Designing an antibody Fv against an Aeromonas DUF1904 protein

Our target is a DUF1904 domain-containing protein from Aeromonas. The site is a largely helical surface with adjoining loops, where alanines and leucines lie among charged side chains.

The target sequence: MPHLRCRAMSQPDVERLSLTLIGELAALLGSDPAHFTLERLESTFVADGWPVHGSPMIEVHWFARSQEQQDAAARLITARVREIVGEGNKIAVLFFALERHAYYSDGAHF

The starting Fv: VH: QITLKESGPTLVKPTQTLTLTCTFSGFSLSSRYAANSWIRQPPGKALEWLALILALGDKENNPSLKSRLTVTKDTSKNQVVLTMTNMDPVDTATYYCARLVTREIRVYWGQGTLVTVSS VL: DIQMTQSPSSLSTSVGDRVTITCRASQGIDDNVAWYQQKPGKAPKLLIYEADKLQSGVASRFSGSGSGTDFTFTISSLQPEDVATYFCQQNLGVNRTFGQGTKLEIK

Predicted complex (target, then binder):
Amino acid sequence: MPHLRCRAMSQPDVERLSLTLIGELAALLGSDPAHFTLERLESTFVADGWPVHGSPMIEVHWFARSQEQQDAAARLITARVREIVGEGNKIAVLFFALERHAYYSDGAHF
Amino acid sequence: QITLKESGPTLVKPTQTLTLTCTFSGFSLSSRYAANSWIRQPPGKALEWLALILALGDKENNPSLKSRLTVTKDTSKNQVVLTMTNMDPVDTATYYCARLVTREIRVYWGQGTLVTVSS
Amino acid sequence: DIQMTQSPSSLSTSVGDRVTITCRASQGIDDNVAWYQQKPGKAPKLLIYEADKLQSGVASRFSGSGSGTDFTFTISSLQPEDVATYFCQQNLGVNRTFGQGTKLEIK
């Protein structure tokens, strides 16, 4: 159900993130961690015609929760990513609300 | 085998600070798949959620009480502590600690402790 | 805060009867509702989570339904041991508010 996409993070960093974030995020939201997926996306960032290093960007695709829980989730994600990547980069967290009828699993929507 | 137990004073005077301790046995506070919560229930009234704390100390408080609440944990003692300042007679309630375990979506509750706030 | 309004506040009925309790949320909360049973002098016990999912080890006569703002808790055939107060709780907000409760008794 929550699907997290990580950009501008190395494979080892996303693997480390998986050991802490998914359980804690599920506990914060009161959700089954088995419903969470975490994906690393390889991305090339570009500026002025050249490849550049991107800063960590985490996308959360989910069925929307309250603004207060979204804020709490953003704080948690930021903290766990910060522990891995250290200082020196901004960490962006973006939330994408899905409509239940737009999410299909094995050909059926919610 | 898994138990939670609330401990602390049962009588508190108005304006004093309440400190309650929840002691866990049968599992570790370090599990990242659980949230520890405090809930209270005034006599004959609805349950009121107070706060939660996660494995690494991340916490959320009831917004209407957040200036009065502090939740901490001591992993070495397997304890979670609630501190509530400026107690008033309206805060008289049974206080529960609880633990949500998300892998099974199961909630374990302590037996509760009645805290009376009066002169 | 999201308010949960529970109805009825009390209910008296017979063993074997179907029992229906409702909760209405002050805003849409999708399926973010739990139902608890509380017997006198005891801590609450989780029965239903995510509006319609039965907690492991809970009897199949208990069920939940609803989405959005209107939620229903049902006991298909009341048993003597089901005498208790029942609460709904939402967990969409940071403040996980409860309904005021429904006291269930046997005639």
């Amino acid at each position: 159900m929550p699907h997290l996409r990580c950009r501008a993070m190395s494979q080892p960093d996303v693997e480390r993130l998986s050991l802490t974030l998914i359980g804690e995020l599920a506990a914060l939201l009161g959700s089954d961690p088995a419903h969470f997926t975490l994906e690393r996306l390889e991305s090339t960032f570009v500026a002025d015609g050249w490849p550049v290093h991107g800063s960590p960007m985490i996308e959360v695709h989910w069925f929307a929760r309250s603004q207060e829980q979204q804020d709490a989730a953003a704080r948690l994600i930021t903290a766990r990513v910060r522990e891995i990547v250290g200082e020196g980069n901004k960490i962006a967290v973006l939330f994408f609300a899905l409509e239940r009828h737009a999410y299909y699993s094995d050909g059926a929507h919610f | 085998q898994i138990t939670l137990k609330e401990s602390g004073p049962t009588l508190v005077k108005p304006t004093q600070t309440l400190t309650l301790t929840c002691t866990f046995s049968g599992f570790s506070l370090s599990s990242r798949y659980a949230a520890n919560s405090w809930i209270r229930q005034p006599p004959g009234k609805a349950l009121e959620w107070l706060a939660l704390i996660l494995a690494l100390g991340d916490k959320e408080n009831n917004p209407s009480l957040k200036s009065r609440l502090t939740v901490t944990k001591d992993t070495s003692k397997n304890q979670v502590v609630l501190t509530m300042t400026n107690m008033d007679p309206v805060d008289t309630a049974t206080y529960y600690c609880a633990r949500l375990v998300t892998r099974e979506i199961r909630v374990y509750w302590g037996q509760g402790t009645l805290v009376t706030v009066s002169s | 805060d999201i308010q949960m309004t529970q109805s009825p506040s009390s209910l008296s009925t017979s063993v074997g009867d179907r029992v229906t309790i409702t909760c209405r949320a002050s805003q849409g909360i999708d399926d973010n509702v739990a139902w608890y049973q509380q017997k006198p002098g005891k801590a609450p016990k989780l029965l239903i989570y995510e509006a319609d999912k039965l907690q492991s080890g809970v009897a199949s006569r208990f069920s939940g339904s609803g989405s959005g703002t209107d939620f229903t808790f049902t006991i298909s055939s009341l048993q003597p041991e089901d005498v208790a107060t029942y609460f709904c709780q939402q967990n969409l907000g940071v403040n996980r508010t409860f309904g005021q409760g429904t006291k269930l008794e046997i005639k």

Every structure and binding outcome here comes from computation, and none from measurement. Numbering runs sequentially along each chain. Binder residues are marked VH or VL, and unmarked residues belong to the target.

We begin with VH p.Thr102Ile, in CDR-H3, where the threonine rests against Ala27. With this change, the predicted association seems to deteriorate. The variant cannot be placed reliably, so we have no contacts to explain why.

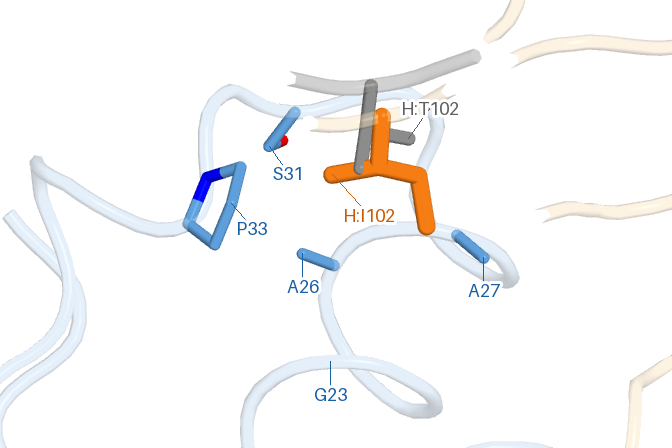
VH p.Thr102Ile laid onto the earlier pose near Ala26 and Ala27, with the old side chain gray, the new one orange and target residues blue. These views use one predicted model apiece and draw its polar contacts as dashes; the description keeps to bonds found in a majority of the models.

Next comes VL p.Asn32Tyr, in CDR-L1, where the asparagine only grazes Arg65. Predicted binding improves, and this becomes the running best. The tyrosine lies against Arg65 and hydrogen-bonds both to it and to the Phe63 backbone, so its longer reach probably fills a gap.

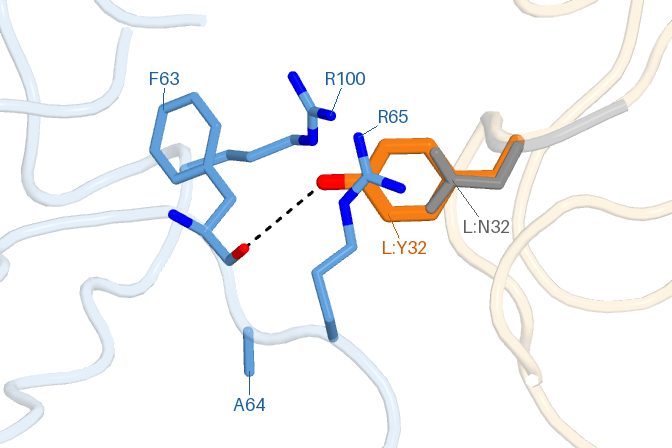
VL p.Asn32Tyr with Phe63 and Arg65.

In CDR-L3, VL p.Asn91Gln lengthens a residue that hydrogen-bonds to Gln69 and the Leu29 backbone, while its own backbone bonds to Arg65 and Gln69. The model suggests that this leaves affinity far lower than before. No trustworthy pose emerges, but one extra methylene could put that network out of register.

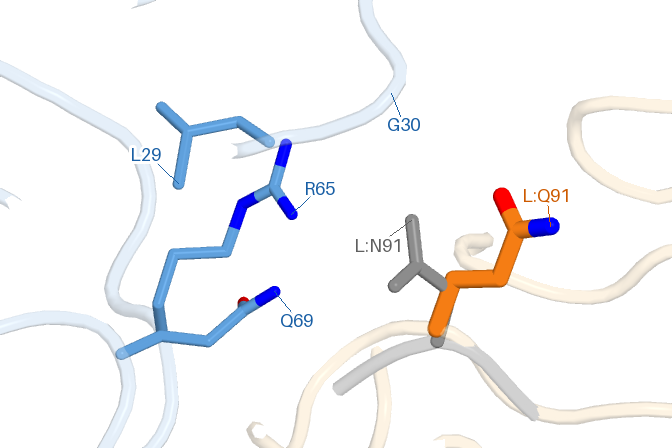
VL p.Asn91Gln with Leu29, Arg65 and Gln69.

Next door is VL p.Leu92Tyr. The leucine touches Arg65 and Ser66, with backbone hydrogen bonds to Ser66. Incorporating tyrosine is predicted to boost affinity greatly, and we carry it forward. The backbone bonds remain and packing extends to Ala64, although VL Asn91 loses its side-chain bond to Gln69. A broad ring seems to suit this target loop.

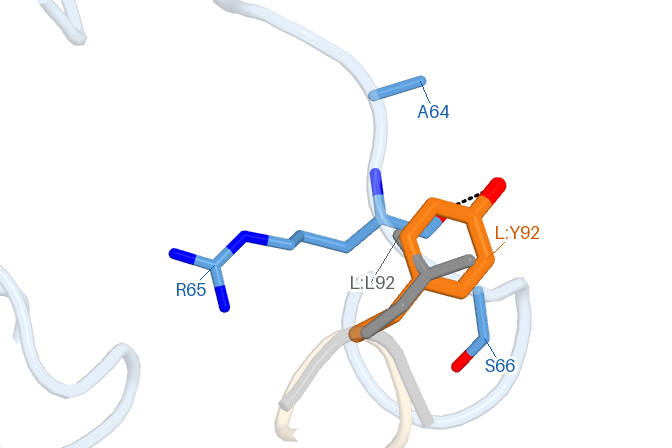
VL p.Leu92Tyr with Ala64, Arg65 and Ser66.

Now consider VH p.Arg32Phe/VL p.Tyr32Phe/VL p.Gly93Asp. The arginine, in CDR-H1, touches Thr20 and forms a salt bridge with Glu24. The tyrosine bonds to Phe63 and Arg65, and the glycine backbone to Gln69. Carrying all three changes, the binder is expected to bind better than the running best, and takes its place.

VH Phe32 covers Thr20 and Glu24, VL Phe32 stays on Arg65 without the hydrogen bonds, and VL Asp93 bonds to Ser66, despite the like charge of Glu68 nearby. That new bond may help, as may removing an arginine that started out near Arg80, but we cannot apportion credit.

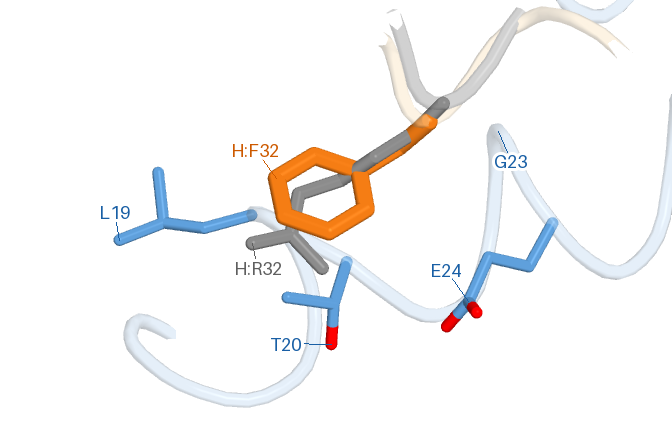
VH p.Arg32Phe with Thr20 and Glu24.

The following trial is VH p.Tyr33Phe/p.Glu60Met/p.Arg103Trp. The tyrosine contacts Gly23 and Pro33, the CDR-H2 glutamate touches Ala72 and pairs with Arg75, and the arginine skims Asp32 and Pro33. The modelled grip loosens sharply. Phenylalanine keeps the tyrosine's contacts and tryptophan meets Pro33, but methionine retains only Ala72. The lost salt bridge is a plausible cause, though it is not tested alone.

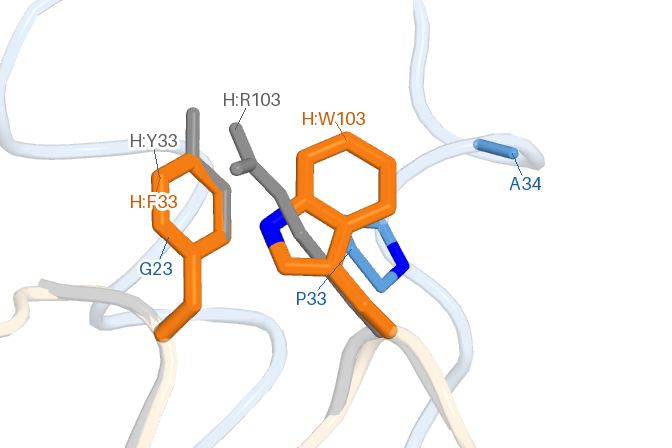
VH p.Tyr33Phe/p.Arg103Trp with Gly23 and Pro33.

Take VH p.Phe32Trp/VH p.Leu56Phe/VL p.Tyr92Arg. Both old VH residues contact Thr20 and Glu24, the leucine also reaches Arg80, and the tyrosine lies along Arg65 and Ser66. The computed association seems to deteriorate badly. Tryptophan adds Gly23, but VH Phe56 loses the leucine's packing, and VL Arg92 puts a positive charge against Arg65. Either of those could hurt, as could the bonds VL Asn91 loses to Leu29 and Gln69.

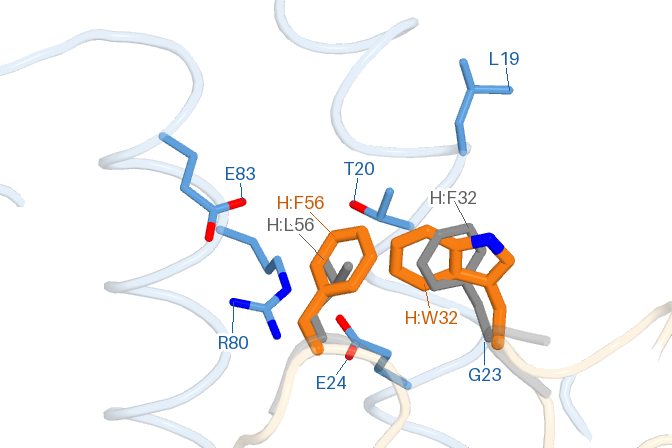
VH p.Phe32Trp/p.Leu56Phe with Thr20, Glu24 and Arg80.

VH p.Phe32Arg/VL p.Phe32Asn/VL p.Tyr92Leu restores three starting residues, replacing the rings on Thr20, Glu24, Arg65 and Ser66. Relative to the running best, predicted binding deteriorates steeply. The arginine regains its Glu24 salt bridge but sits near Arg80, the leucine does not pack against Ser66, and VL Asn91 again loses two bonds. One recovered charge pair apparently cannot make up for the rest.

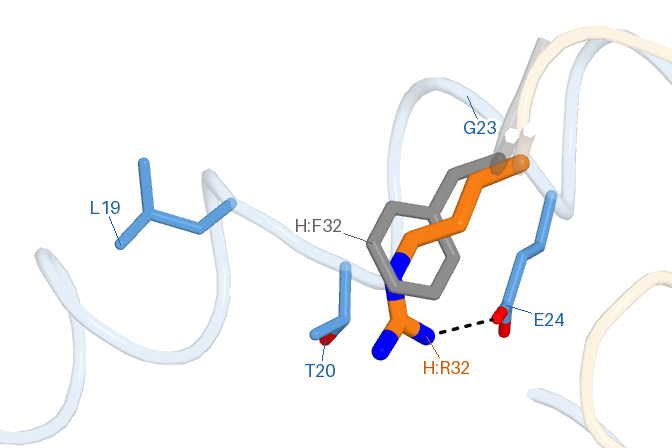
VH p.Phe32Arg with Thr20 and Glu24.

In VH p.Ala34Ile/VL p.Asp30Ser/VL p.Tyr92Gly, we change an alanine that hardly reaches Ala27, an aspartate paired with Arg100, and the ring on Arg65 and Ser66. The model puts affinity far lower than before. Isoleucine remains peripheral, serine gives up the salt bridge, and glycine keeps only backbone bonds to Ser66. The two VL losses look the likelier causes.

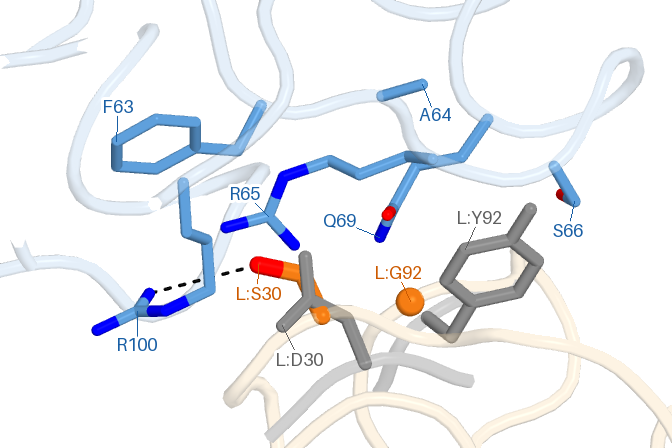
VL p.Tyr92Gly/p.Asp30Ser with Arg65, Ser66 and Arg100.

VL p.Asp93Phe replaces the aspartate that bonds to Ser66 close to the negative Glu68. Incorporating it is expected to reduce affinity greatly. The ring still touches Ser66 but cannot hydrogen-bond, which suggests that a polar partner matters more here than relief from charge repulsion.

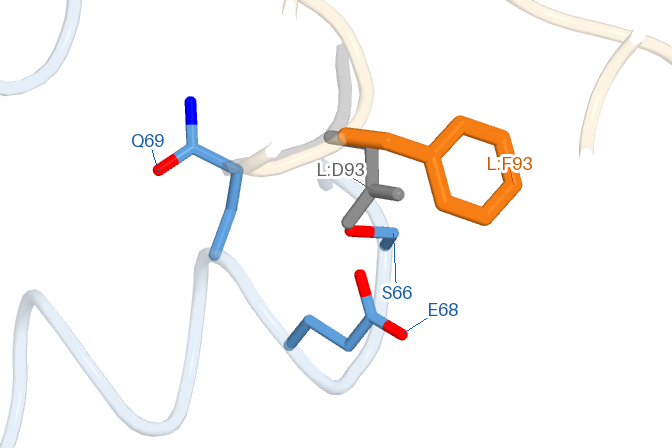
VL p.Asp93Phe with Ser66 and Glu68.

We turn to VH p.Ala35Tyr/VL p.Asp30Asn/VL p.Asp93Asn. The alanine sits on Ala27, and the aspartates engage Arg100 and Ser66 respectively. This binder is predicted to bind far worse than the running best. VL Asn93 bonds to both Ser66 and Glu68, which looks harmless. VL Asn30, however, trades its salt bridge for a bond to the Ala64 backbone, and the tyrosine may crowd Ala27. Their effects cannot be separated here.

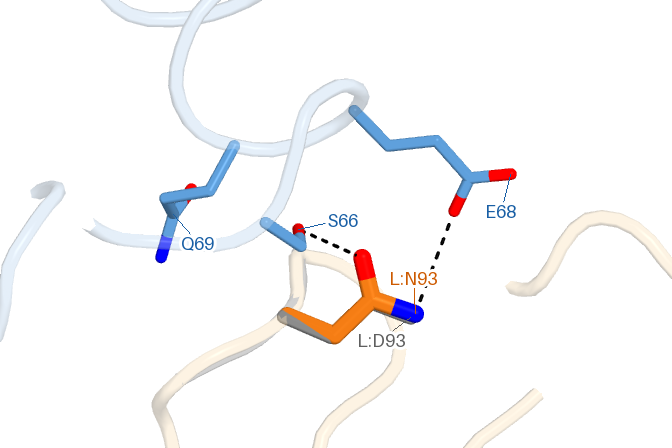
VL p.Asp93Asn with Ser66 and Glu68.

VH p.Phe32Leu swaps the ring over Thr20 and Glu24 for a branched side chain. The modelled grip neither tightens nor loosens appreciably, so phenylalanine stays. Leucine makes the same contacts, including the backbone bond to Glu24, so aromatic character seems dispensable here.

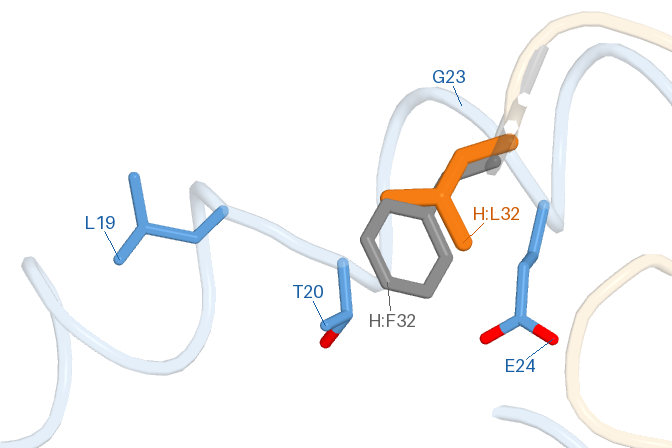
VH p.Phe32Leu with Thr20 and Glu24.

VL p.Val94Ile adds one carbon to a side chain resting on Glu68 and Gln69. The predicted association seems to hold, and we keep valine. Isoleucine touches the same two residues, apparently finding nothing more to gain.

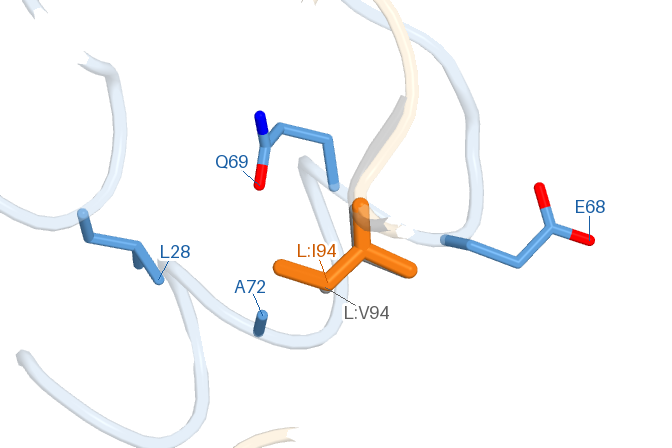
VL p.Val94Ile with Glu68 and Gln69.

Now VL p.Tyr92Leu alone removes the ring from Arg65 and Ser66. Against the running best, computed binding deteriorates severely. There is no dependable pose to inspect, but the result mirrors the earlier gain from the opposite change and supports a role for the tyrosine itself.

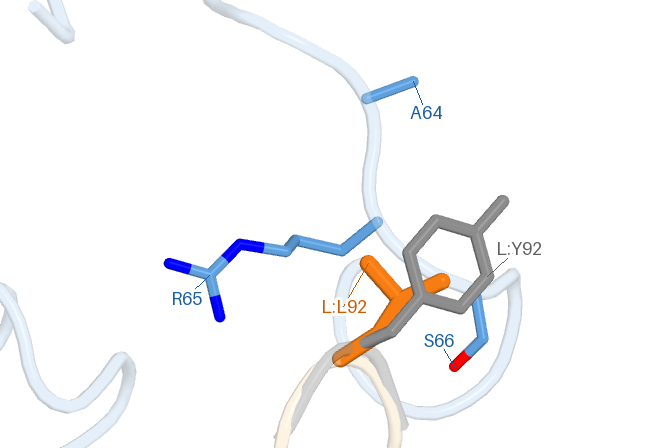
VL p.Tyr92Leu laid onto the earlier pose beside Ala64, Arg65 and Ser66.

Back in CDR-H3, VH p.Thr102Tyr replaces a threonine that now touches Ala26 and Ala27. The model suggests much lower affinity. Tyrosine keeps Ala27 and reaches Gly30 and Pro33, but leaves Ala26. Since isoleucine also fares poorly, this spot may have room only for something small.

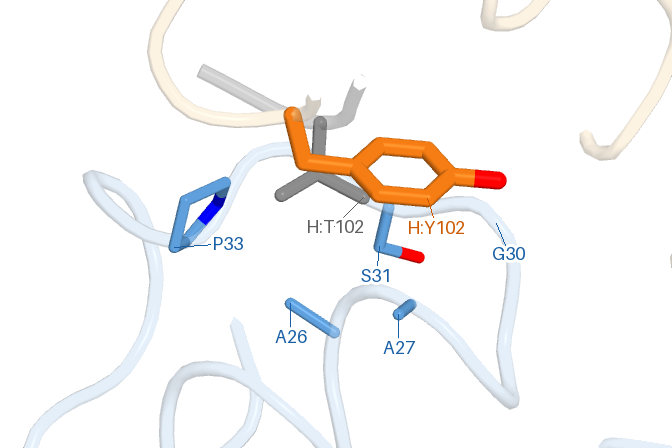
VH p.Thr102Tyr with Ala26, Ala27, Gly30 and Pro33.

Consider VH p.Tyr33Met/VH p.Asp58Trp/VL p.Arg96Asn. The tyrosine covers Gly23 and Pro33, the aspartate touches Leu76 and pairs with Arg80, and the arginine bonds to the Leu28 backbone. Together the changes are predicted to reduce affinity drastically. Without a reliable structure, we can only suspect the removal of those polar contacts.

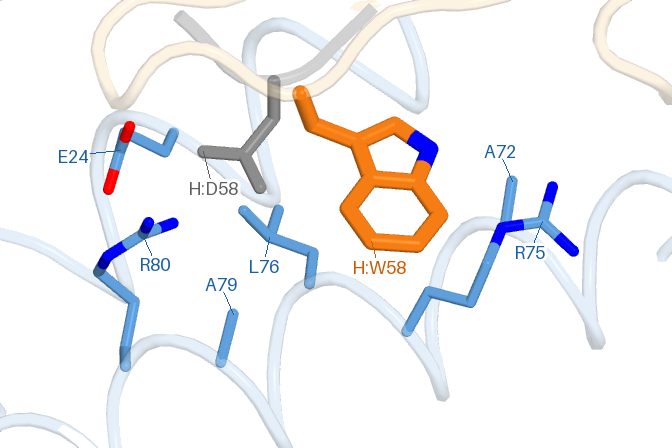
VH p.Asp58Trp laid onto the earlier pose near Leu76 and Arg80.

VL p.Val94Phe puts a ring where valine meets Glu68 and Gln69. Carrying it, the binder is expected to bind worse than the running best. Phenylalanine keeps both contacts and adds Ala72, so the local contacts do not explain the decline. Its bulk may shift the fit, since VH Leu56 loses touch with Thr20.

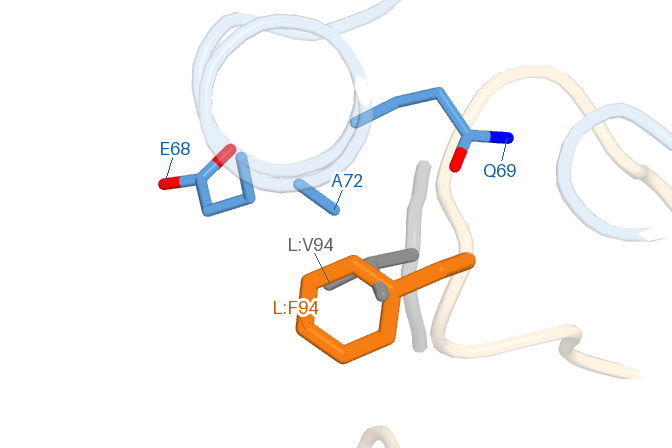
VL p.Val94Phe with Glu68, Gln69 and Ala72.

The best design overall is therefore VH p.Arg32Phe/VL p.Asn32Phe/VL p.Leu92Tyr/VL p.Gly93Asp, predicted to bind far better than the start, with a confidently modelled interface.

Its sequence: VH: QITLKESGPTLVKPTQTLTLTCTFSGFSLSSFYAANSWIRQPPGKALEWLALILALGDKENNPSLKSRLTVTKDTSKNQVVLTMTNMDPVDTATYYCARLVTREIRVYWGQGTLVTVSS VL: DIQMTQSPSSLSTSVGDRVTITCRASQGIDDFVAWYQQKPGKAPKLLIYEADKLQSGVASRFSGSGSGTDFTFTISSLQPEDVATYFCQQNYDVNRTFGQGTKLEIK

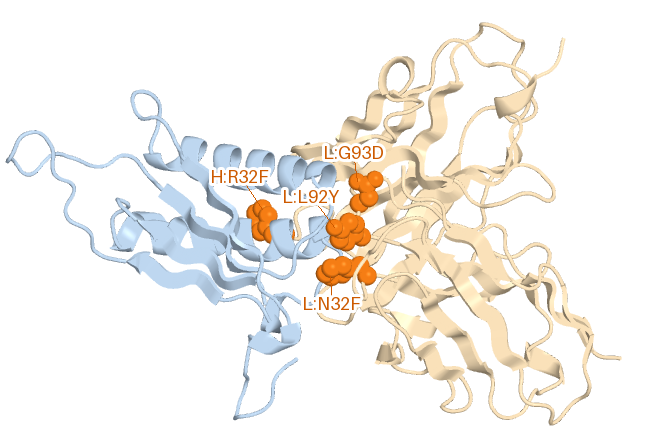
The whole final complex, with the target pale blue, the binder pale orange and side chains that differ from the start as orange spheres.

So what does this target want? Along Arg65 and Ser66, the predictions most clearly favor VL Tyr92, flanked by VL Asn91 and a hydrogen-bonding residue such as VL Asp93, with an aromatic ring at VL position 32. On the helices, they favor the compact VH Thr102, and accept phenylalanine or leucine at VH position 32 and valine or isoleucine at VL position 94. The CDR-H2 leucines supply packing around Ala27, Leu28 and Leu76.

They also favor keeping acids opposite the target's arginines: VH Asp58 at Arg80, VH Glu60 at Arg75 and VL Asp30 at Arg100, though that evidence comes only from combined changes. And they argue against enlarging VH Thr102 or VL Asn91, putting phenylalanine at VL position 93 or 94, or giving up the ring of VL Tyr92.